The site on this target, the barrier-to-autointegration factor-like protein of Cololabis saira, poses a problem of shape. It is rich in leucines and aromatic rings, spread over helices and loops, and a binder must cover these greasy groups while leaving nearby polar atoms a partner or access to water.

Target sequence: MADDTKKHRAFVAELMWSKPVTALPGIGEKKLGKNLRTQGFTRASAVLGHFVQMGRDPEKFKKWLKDDIRAKIHQADLCTRALVEWCDAFL

Starting binder, a 118-residue nanobody: QVKLEESGGGLVQAGGSLRLSCAASGRTSSIRIAGWFRQTPGKERELVAAIVAKSDSTHYADSVKGRFTISRDNAKSTVYLQMNSLKPEDTAVYYCAALDAIDIEYYWGPGTQVTVSS

Predicted complex (target, then binder):
Amino acid sequence: MADDTKKHRAFVAELMWSKPVTALPGIGEKKLGKNLRTQGFTRASAVLGHFVQMGRDPEKFKKWLKDDIRAKIHQADLCTRALVEWCDAFL
Amino acid sequence: QVKLEESGGGLVQAGGSLRLSCAASGRTSSIRIAGWFRQTPGKERELVAAIVAKSDSTHYADSVKGRFTISRDNAKSTVYLQMNSLKPEDTAVYYCAALDAIDIEYYWGPGTQVTVSS
């Protein structure tokens, strides 16, 4: 929990220009990071672009994470909440 | 498309000041973040300063806080970096960067050299 909160704060406070997908809350190296890279998402900004392309709709994006990237519910929630907050602050 | 062009770089003695300018042209209304990065040979580009269009909030690298100031002029689509109390370690190529909300991509200028002599 403390690590999730710390990772969340770091992500939403910073520009995202070259960060890897594992900078996204809920996304680790072994499973979800690998799955995202297999789908062609190597940087956090590409995942953000996909979120924006989906209309910044949290429910559509969480479903994509769960169905296509195989995230568990908690992981999808962490990632989605971070992207929503990032977009609210920067877009 | 967004096109960025830096100016104001050059040679300056330690302790001196420089002001960098970054003029943006093209589809500038969709820019949401603008800022400055720098790069020395063999190292990755590092963030120096950024300004967020929505809130006017500013972000600085720890190494430049209190010495550098980022600002913008929306009417001219220009972002500035005032660099004071320059140190030899500030020597780098400085790149202007902008994030476009439509593409979620960073656009980059060609860079301008800043050299701080001791």
């Amino acid at each position: 929990m403390a690590d999730d909160t710390k990772k969340h704060r770091a992500f939403v406070a910073e520009l995202m220009w070259s960060k890897p997908v594992t900078a996204l809350p809920g996304i680790g190296e072994k499973k979800l990071g690998k799955n995202l890279r297999t789908q062609g998402f190597t940087r956090a900004s590409a995942v953000l672009g996909h979120f924006v392309q989906m209309g910044r709709d949290p429910e559509k994006f969480k479903k994509w994470l769960k169905d296509d990237i195989r995230a568990k519910i908690h992981q999808a929630d962490l990632c989605t909440r971070a992207l929503v907050e990032w977009c609210d602050a920067f877009l | 498309q967004v096109k960025l062009e830096e100016s104001g770089g050059g040679l300056v003695q330690a302790g001196g000041s420089l002001r960098l300018s970054c003029a943006a042209s093209g589809r500038t209304s969709s820019i949401r973040i603008a800022g400055w990065f720098r790069q020395t040979p063999g190292k990755e580009r590092e963030l120096v300063a950024a300004i967020v269009a929505k809130s006017d909030s500013t972000h600085y690298a720890d190494s430049v806080k209190g010495r550098f100031t980022i600002s913008r002029d929306n009417a001219k689509s220009t972002v500035y970096l005032q660099m004071n109390s320059l140190k030899p370690e500030d020597t780098a190529v400085y790149y202007c960067a902008a994030l476009d909300a439509i593409d979620i991509e960073y656009y980059w200028g060609p860079g301008t050299q800043v050299t701080v002599s001791s």

Nothing here is measured in a lab; every structure and every effect is a computed prediction. Residues are numbered sequentially along each chain, not by an antibody scheme. The starting binder is our first lead.

## Mutant 1: R32Y, A101V, Y106L

The binder's Arg32, in CDR1, lies against target Leu91 and hydrogen-bonds to its backbone. In CDR3, Ala101 grazes target Val52 and Leu91, and Tyr106 rests on target Trp17. Judged against the current lead, these changes confer greatly diminished predicted binding. The mutant cannot be placed reliably, so we have no new contacts to read and cannot single out a cause.

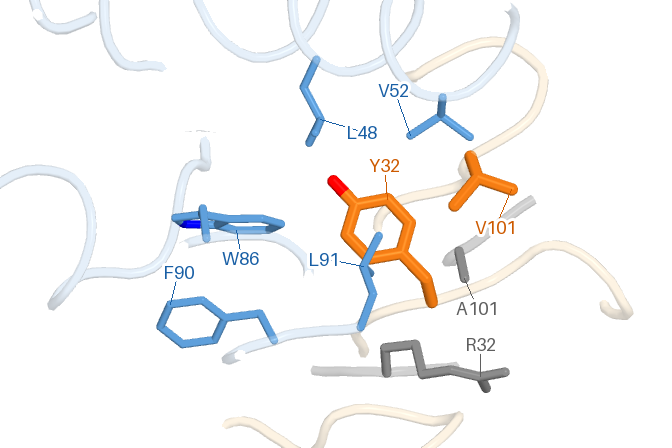
R32Y and A101V near target Val52, Phe90 and Leu91, with old side chains gray, new ones orange and target residues blue. Throughout, dashed lines are the polar contacts of just the one model drawn; the text follows the consensus of the predictions, so the two can differ.

## Mutant 2: I33F, I104A, Y106M

Binder Ile33, in CDR1, meets target Leu15, Trp86 and Phe90. In CDR3, Ile104 covers target Leu48, Gly49, Val52 and Leu91, while Tyr106 meets target Trp17. Relative to the current lead, the modelled association is much weaker. No dependable complex emerges. A rigid phenyl ring may fit poorly where isoleucine sat, though the other changes could contribute.

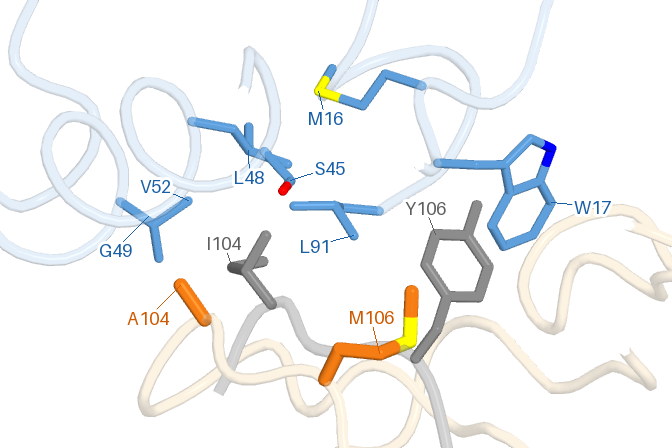
I104A and Y106M beside target Trp17, Leu48, Gly49 and Val52.

## Mutant 3: A97V, I104G, Y106Q

Binder Ala97, at the base of CDR3, has no lasting target contact, while Ile104 and Tyr106 sit as just described. Where these changes are made, predicted affinity climbs, and all three enter the current lead.

Val97 and Gln106 both touch target Trp17, and Gly104 only skims target Ser45, Gly49 and Val52. Unchanged binder residues gain contacts too: Leu47 with target Trp17, His59 with Leu15 and Leu99 with Leu91. Trimming CDR3 may let the whole face settle more closely, although no single change can claim the credit.

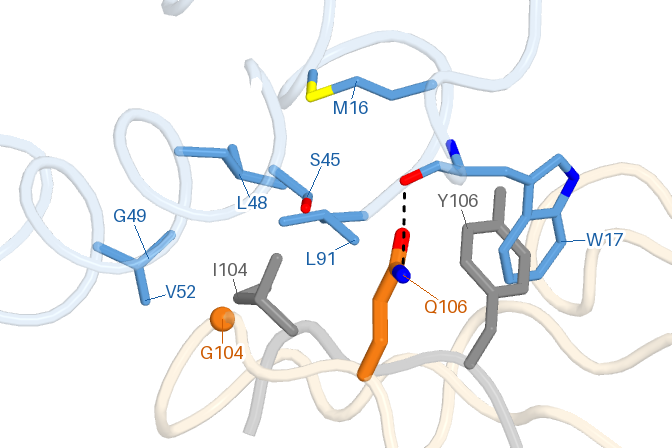
I104G and Y106Q beside target Trp17, Ser45, Gly49 and Val52.

## Mutant 4: I33M, V52A, K54N

Binder Ile33 now touches target Leu15, Trp17 and Trp86. In CDR2, binder Val52 meets target Phe90, and Lys54 hydrogen-bonds to the backbone of target Asp88. These changes are expected to lower affinity sharply. The binding arrangement is unresolved, but alanine offers a ring less surface, and asparagine lacks lysine's reach.

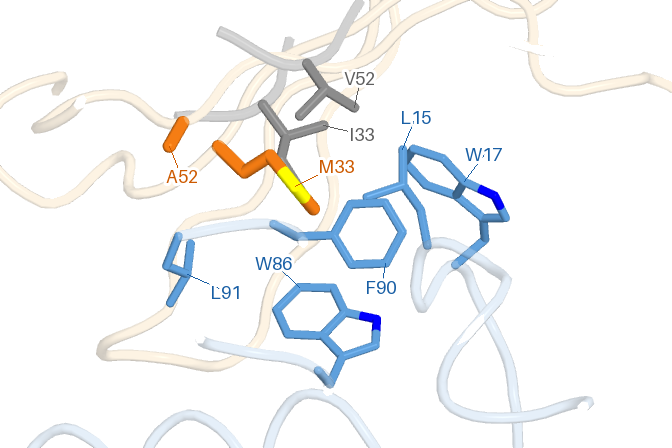
I33M and V52A near target Leu15, Trp86 and Phe90.

## Mutant 5: A50S, V52F

In the binder's CDR2, Ala50 touches target Trp17 and Val52 touches target Phe90. Upon these changes, the complex is predicted to form far less readily. No trustworthy placement results. Serine may bring an unpaired hydroxyl to a greasy spot, or phenylalanine may crowd it.

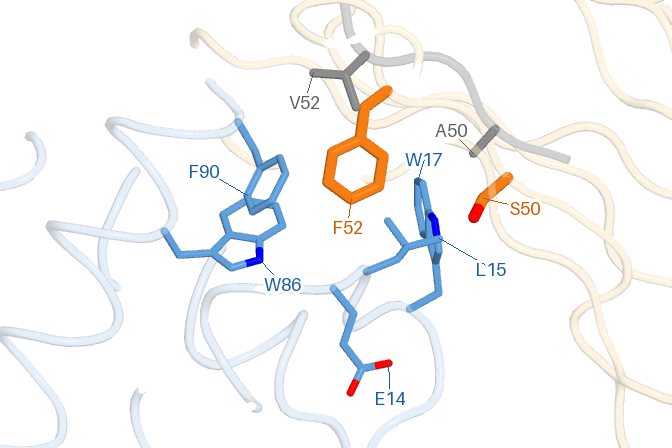
V52F and A50S near target Leu15, Trp17 and Phe90.

## Mutant 6: K54R, E105N

Binder Lys54 bonds to the backbone of target Asp88, and Glu105, in CDR3, hydrogen-bonds to target Gln53. Against the current lead, the pair confers diminished predicted binding. Arg54 keeps the backbone bond, whereas Asn105 only brushes the glutamine. The likelier cost is at 105, where the shorter, neutral side chain no longer makes its bond.

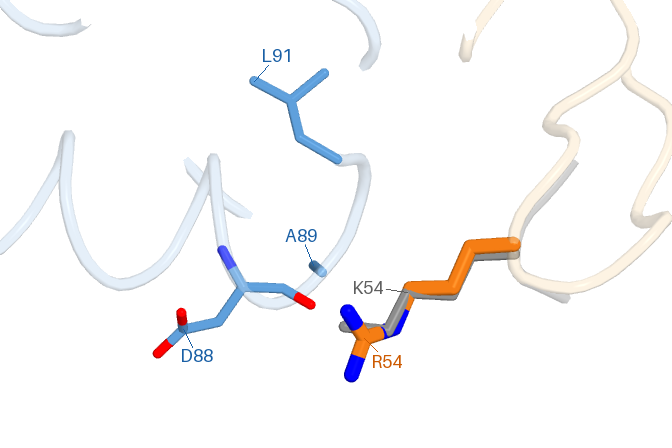
K54R beside target Asp88, Ala89 and Leu91.

## Mutant 7: R32N, I33F, V97T

Binder Arg32 holds target Leu91, Ile33 meets target Leu15, Trp17 and Trp86, and Val97 touches Trp17 as well. The computed association weakens greatly, and the model finds no convincing complex. I33F again appears in a large loss, but shortening arginine or setting threonine's hydroxyl beside the tryptophan could also matter.

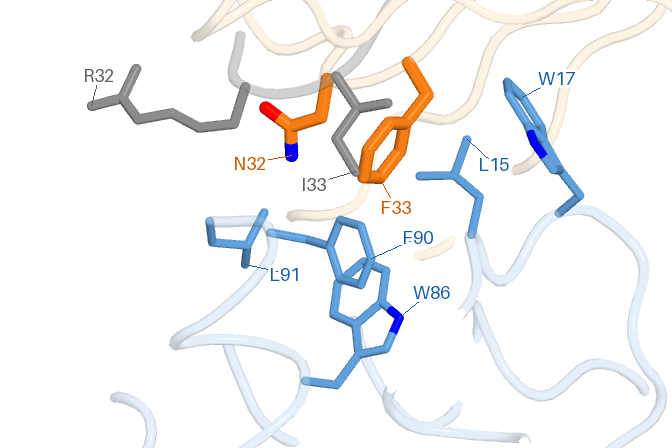
I33F and R32N near target Leu15, Trp86, Phe90 and Leu91.

## Mutant 8: S29F, I102M

Binder Ser29, in CDR1, makes no regular target contact, and Ile102, in CDR3, grazes target Val52. With these changes, predicted affinity rises, and both join the current lead. Phe29 remains off the interface and Met102 still only grazes the valine, so the contacts do not explain the gain.

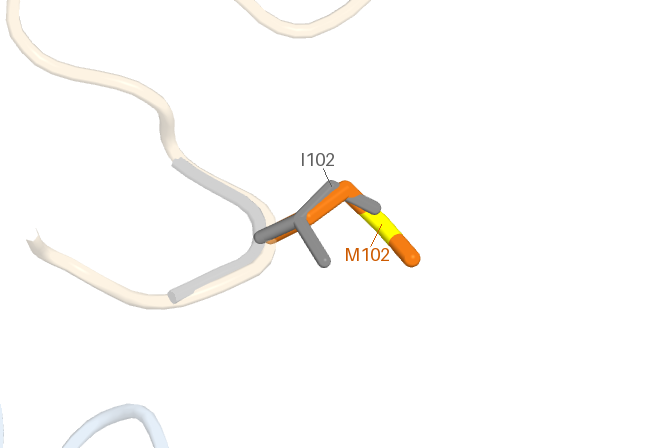
I102M, with no target residue close enough to be drawn.

## Mutant 9: R32S, D103E

Binder Arg32 now simply leans on target Leu91, and Asp103, in CDR3, bonds through its own backbone to target Gln53. The pair is expected to lower affinity greatly.

The binder shifts, leaving Ser32 and Glu103 with only glancing contacts. Binder Lys54 loses its bond to target Asp88, His59 trades target Leu15 for Phe90, Leu99 trades target Trp86 for Trp17, and Met102 moves closer to target Val52. The original residues may help hold the binder in register, and the new contacts apparently do not compensate.

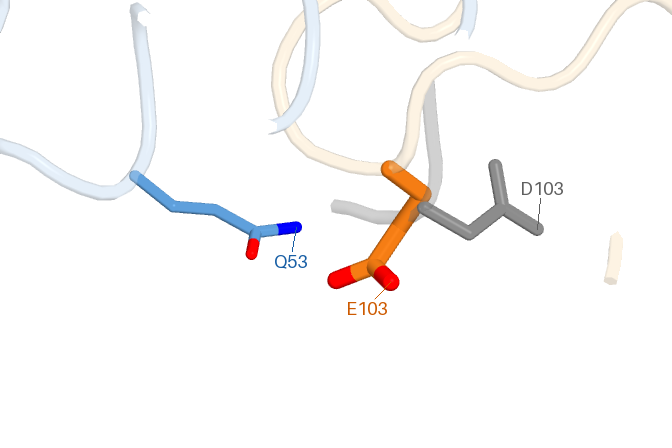
D103E near target Gln53, with the old binder laid onto the new pose.

## Mutant 10: V52I, E105D, Q106M

Binder Val52 meets target Phe90, Glu105 bonds to target Gln53, and Gln106 rests on target Trp17. After these changes, the modelled complex forms much less readily.

Ile52 adds target Leu15, Met106 keeps Trp17, and the backbones of binder Met102 and Gly104 gain bonds to target Gln53 and Ser45, respectively. However, binder Asp103 loses its bond and Asp105 falls out of contact. Aspartate has glutamate's charge but is a carbon shorter, so reach may matter here.

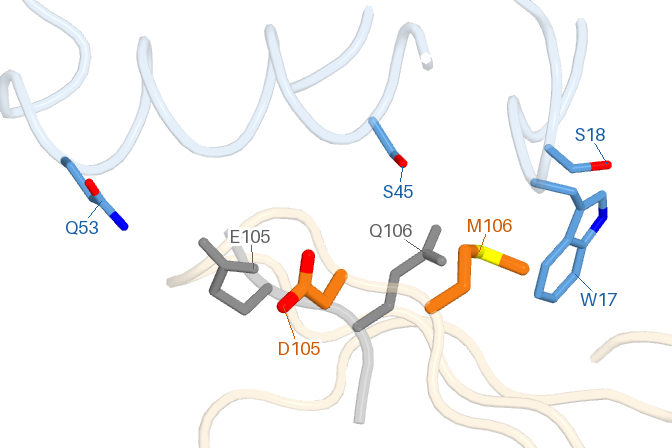
Q106M and E105D near target Trp17, Ser45 and Gln53.

## Mutant 11: K54H, H59Y

In the binder's CDR2, Lys54 bonds to the backbone of target Asp88 and His59 touches target Leu15. Compared with the current lead, these changes confer far poorer predicted binding. The mutant's position is uncertain. Histidine may fall short of the backbone, or tyrosine may be too bulky beside the leucine.

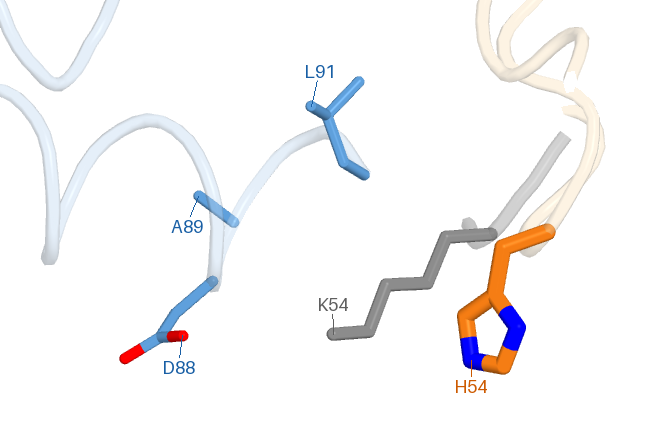
K54H near target Asp88, Ala89 and Leu91, with the mutant laid onto the earlier design's pose.

## Mutant 12: V52I, K54Y, L99F

Binder Val52 and Lys54 engage target Phe90 and Asp88, while Leu99, in CDR3, lies against target Trp86 and Leu91. The predicted association is greatly weakened, with no reliable structure to inspect. Added bulk may crowd this patch, and tyrosine may be a poor substitute for lysine's flexible hydrogen-bond donor.

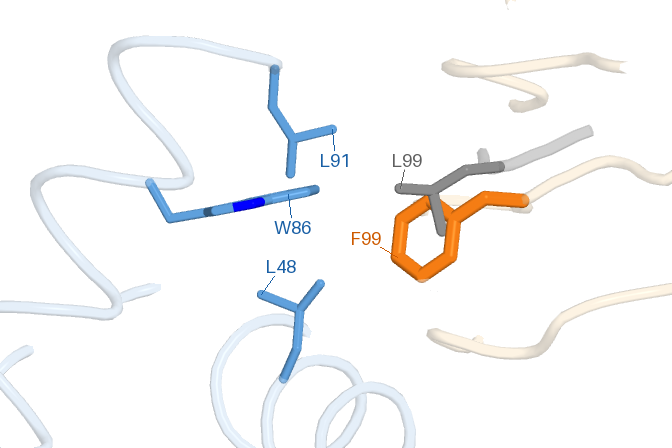
L99F beside target Leu48, Trp86 and Leu91.

## Mutant 13: A50S, K54R, G104R

Binder Ala50 now only brushes target Leu15 and Trp17, Lys54 bonds to target Asp88, and Gly104 skims target Ser45, Leu48, Gly49 and Val52. Here predicted affinity drops steeply, and no credible complex forms. Arg54 kept its bond in mutant 6, so suspicion falls more on Ser50 or on the large, charged Arg104 facing a mostly nonpolar helix.

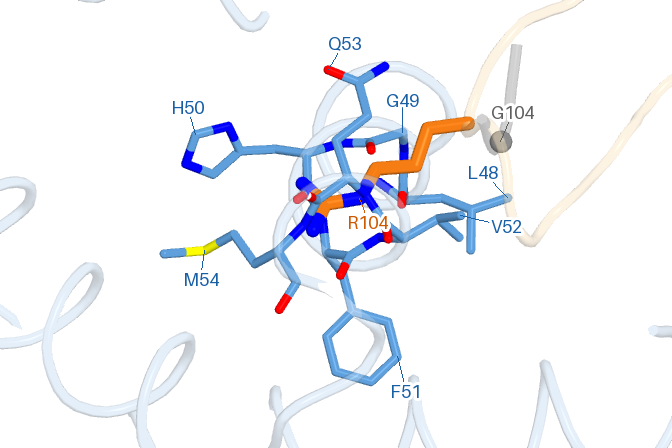
G104R near target Leu48, Gly49, Val52 and Gln53, with the mutant laid onto the earlier design's pose.

## Mutant 14: L99F, G104A, E105K

Binder Leu99 touches target Trp86 and Leu91, Gly104 skims that same helix, and Glu105 bonds to target Gln53. These changes are expected to lower affinity.

Phe99 exchanges target Trp86 for Leu48, Ala104 settles against target Leu48 and Val52, and binder Gln106 gains a bond to the backbone of target Trp17. Yet Lys105 makes no lasting contact, and binder Asp103 also lets go of target Gln53. Losing both bonds to that glutamine may outweigh the gains.

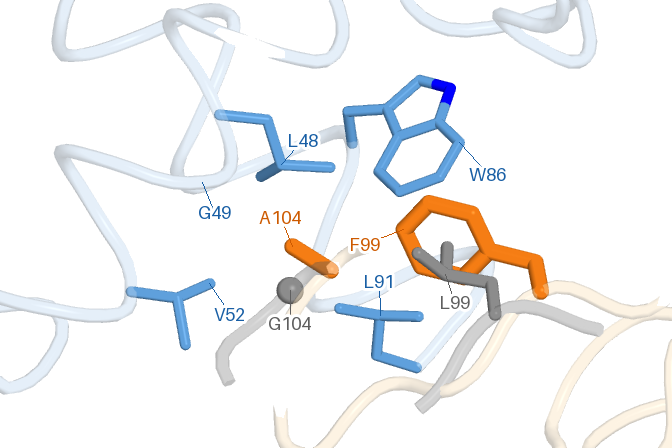
L99F and G104A beside target Leu48, Val52, Trp86 and Leu91.

## Mutant 15: V52T, D103A

Binder Val52 meets target Phe90, and the backbone of Asp103 bonds to target Gln53. Upon these changes, the complex is predicted to form far less readily.

Thr52 only grazes target Leu15 and Phe90, Ala103 loses contact, and binder Glu105 releases target Gln53. Binder Ile33 and Lys54 gain target Leu91, while His59 moves from target Leu15 to Phe90. Threonine has valine's shape, but its hydroxyl probably suits the ring less well. Alanine keeps the same backbone atoms, so the aspartate side chain may have helped position the loop.

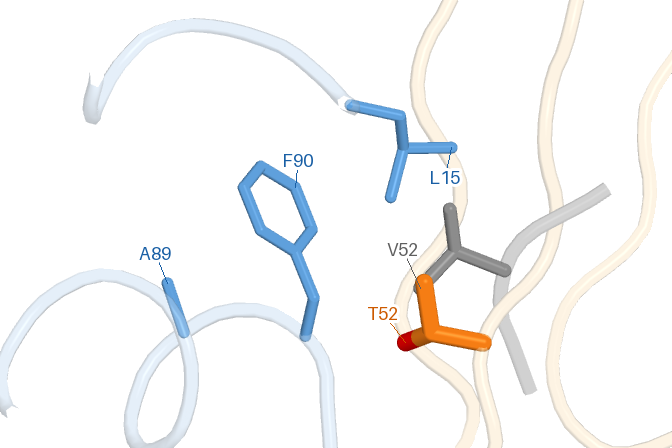
V52T near target Leu15, Ala89 and Phe90.

## Mutant 16: A34W, A53L, A98V

Binder Ala34, Ala53 and Ala98 lie in CDR1, CDR2 and CDR3, respectively, and none has a persistent target contact. Judged against the current lead, the changes confer improved predicted binding, and all are carried forward.

Trp34 lightly touches target Trp17, while Leu53 and Val98 stay off the interface. Binder Leu99 adds target Leu48, and Gln106 bonds to the backbone of target Trp17. The larger side chains may brace the loops, though their separate effects are unknown.

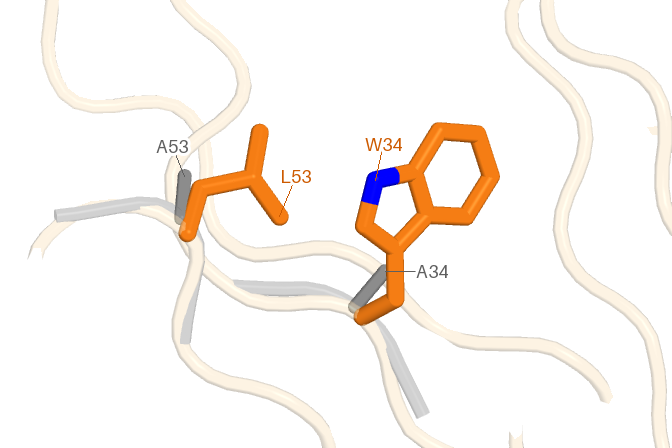
A34W and A53L, with no target residue close enough to be drawn.

## Mutant 17: I33F, D103E, G104V

Binder Ile33 contacts target Leu15, Trp17, Trp86 and Phe90, the Asp103 backbone bonds to target Gln53, and Gly104 skims the target helix around Gly49. Relative to the current lead, the modelled association is far weaker, and the binder cannot be placed with confidence. I33F and D103E have each accompanied large losses before, and valine may crowd the present loop arrangement.

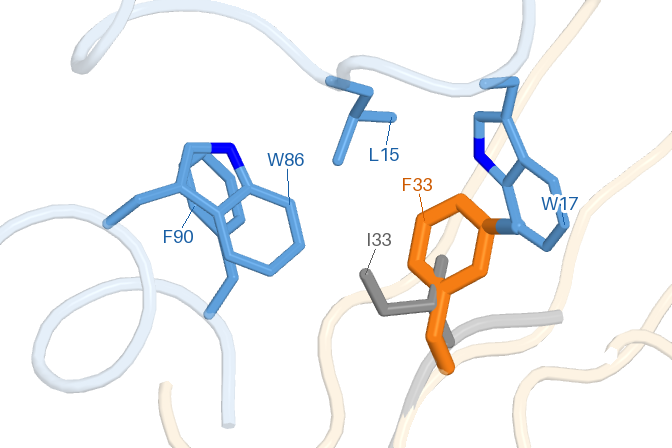
I33F amid target Leu15, Trp17, Trp86 and Phe90.

## What this target wants

The best design is mutant 16, which carries S29F, A34W, A53L, A97V, A98V, I102M, I104G and Y106Q. Its interface is modelled with confidence, and its predicted binding is far better than the starting binder's.

Final sequence: QVKLEESGGGLVQAGGSLRLSCAASGRTFSIRIWGWFRQTPGKERELVAAIVLKSDSTHYADSVKGRFTISRDNAKSTVYLQMNSLKPEDTAVYYCVVLDAMDGEQYWGPGTQVTVSS

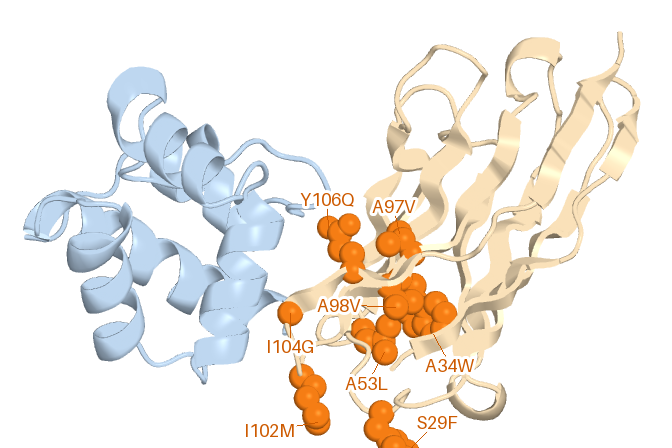
The final complex, with the target pale blue, the binder pale orange and side chains that differ from the start as orange spheres.

The predictions favor medium-sized aliphatic side chains against the target's rings and leucines. Binder Ile33 is central, meeting target Leu15, Trp17, Trp86 and Phe90. Binder Val52 covers target Phe90, and Leu99 spans target Leu48, Trp86 and Leu91. Binder Phe37, Leu47, Val97 and Gln106 surround target Trp17, with the glutamine also bonding to its backbone. Binder Arg32 and Ala101 flank target Leu91, and His59 meets target Leu15.

They also favor polar groups with enough reach: binder Lys54 for the backbone of target Asp88, and Glu105, alongside the Asp103 backbone, for target Gln53. At binder position 104, glycine accompanies the best results.

The predictions argue against phenylalanine at binder positions 33 or 99, replacing Arg32, Val52 or Asp103, and shortening or reversing the charge of Glu105. Added bulk fares better at positions that start with little or no target contact. Because every mutant combines changes, these preferences remain inferences about any one residue.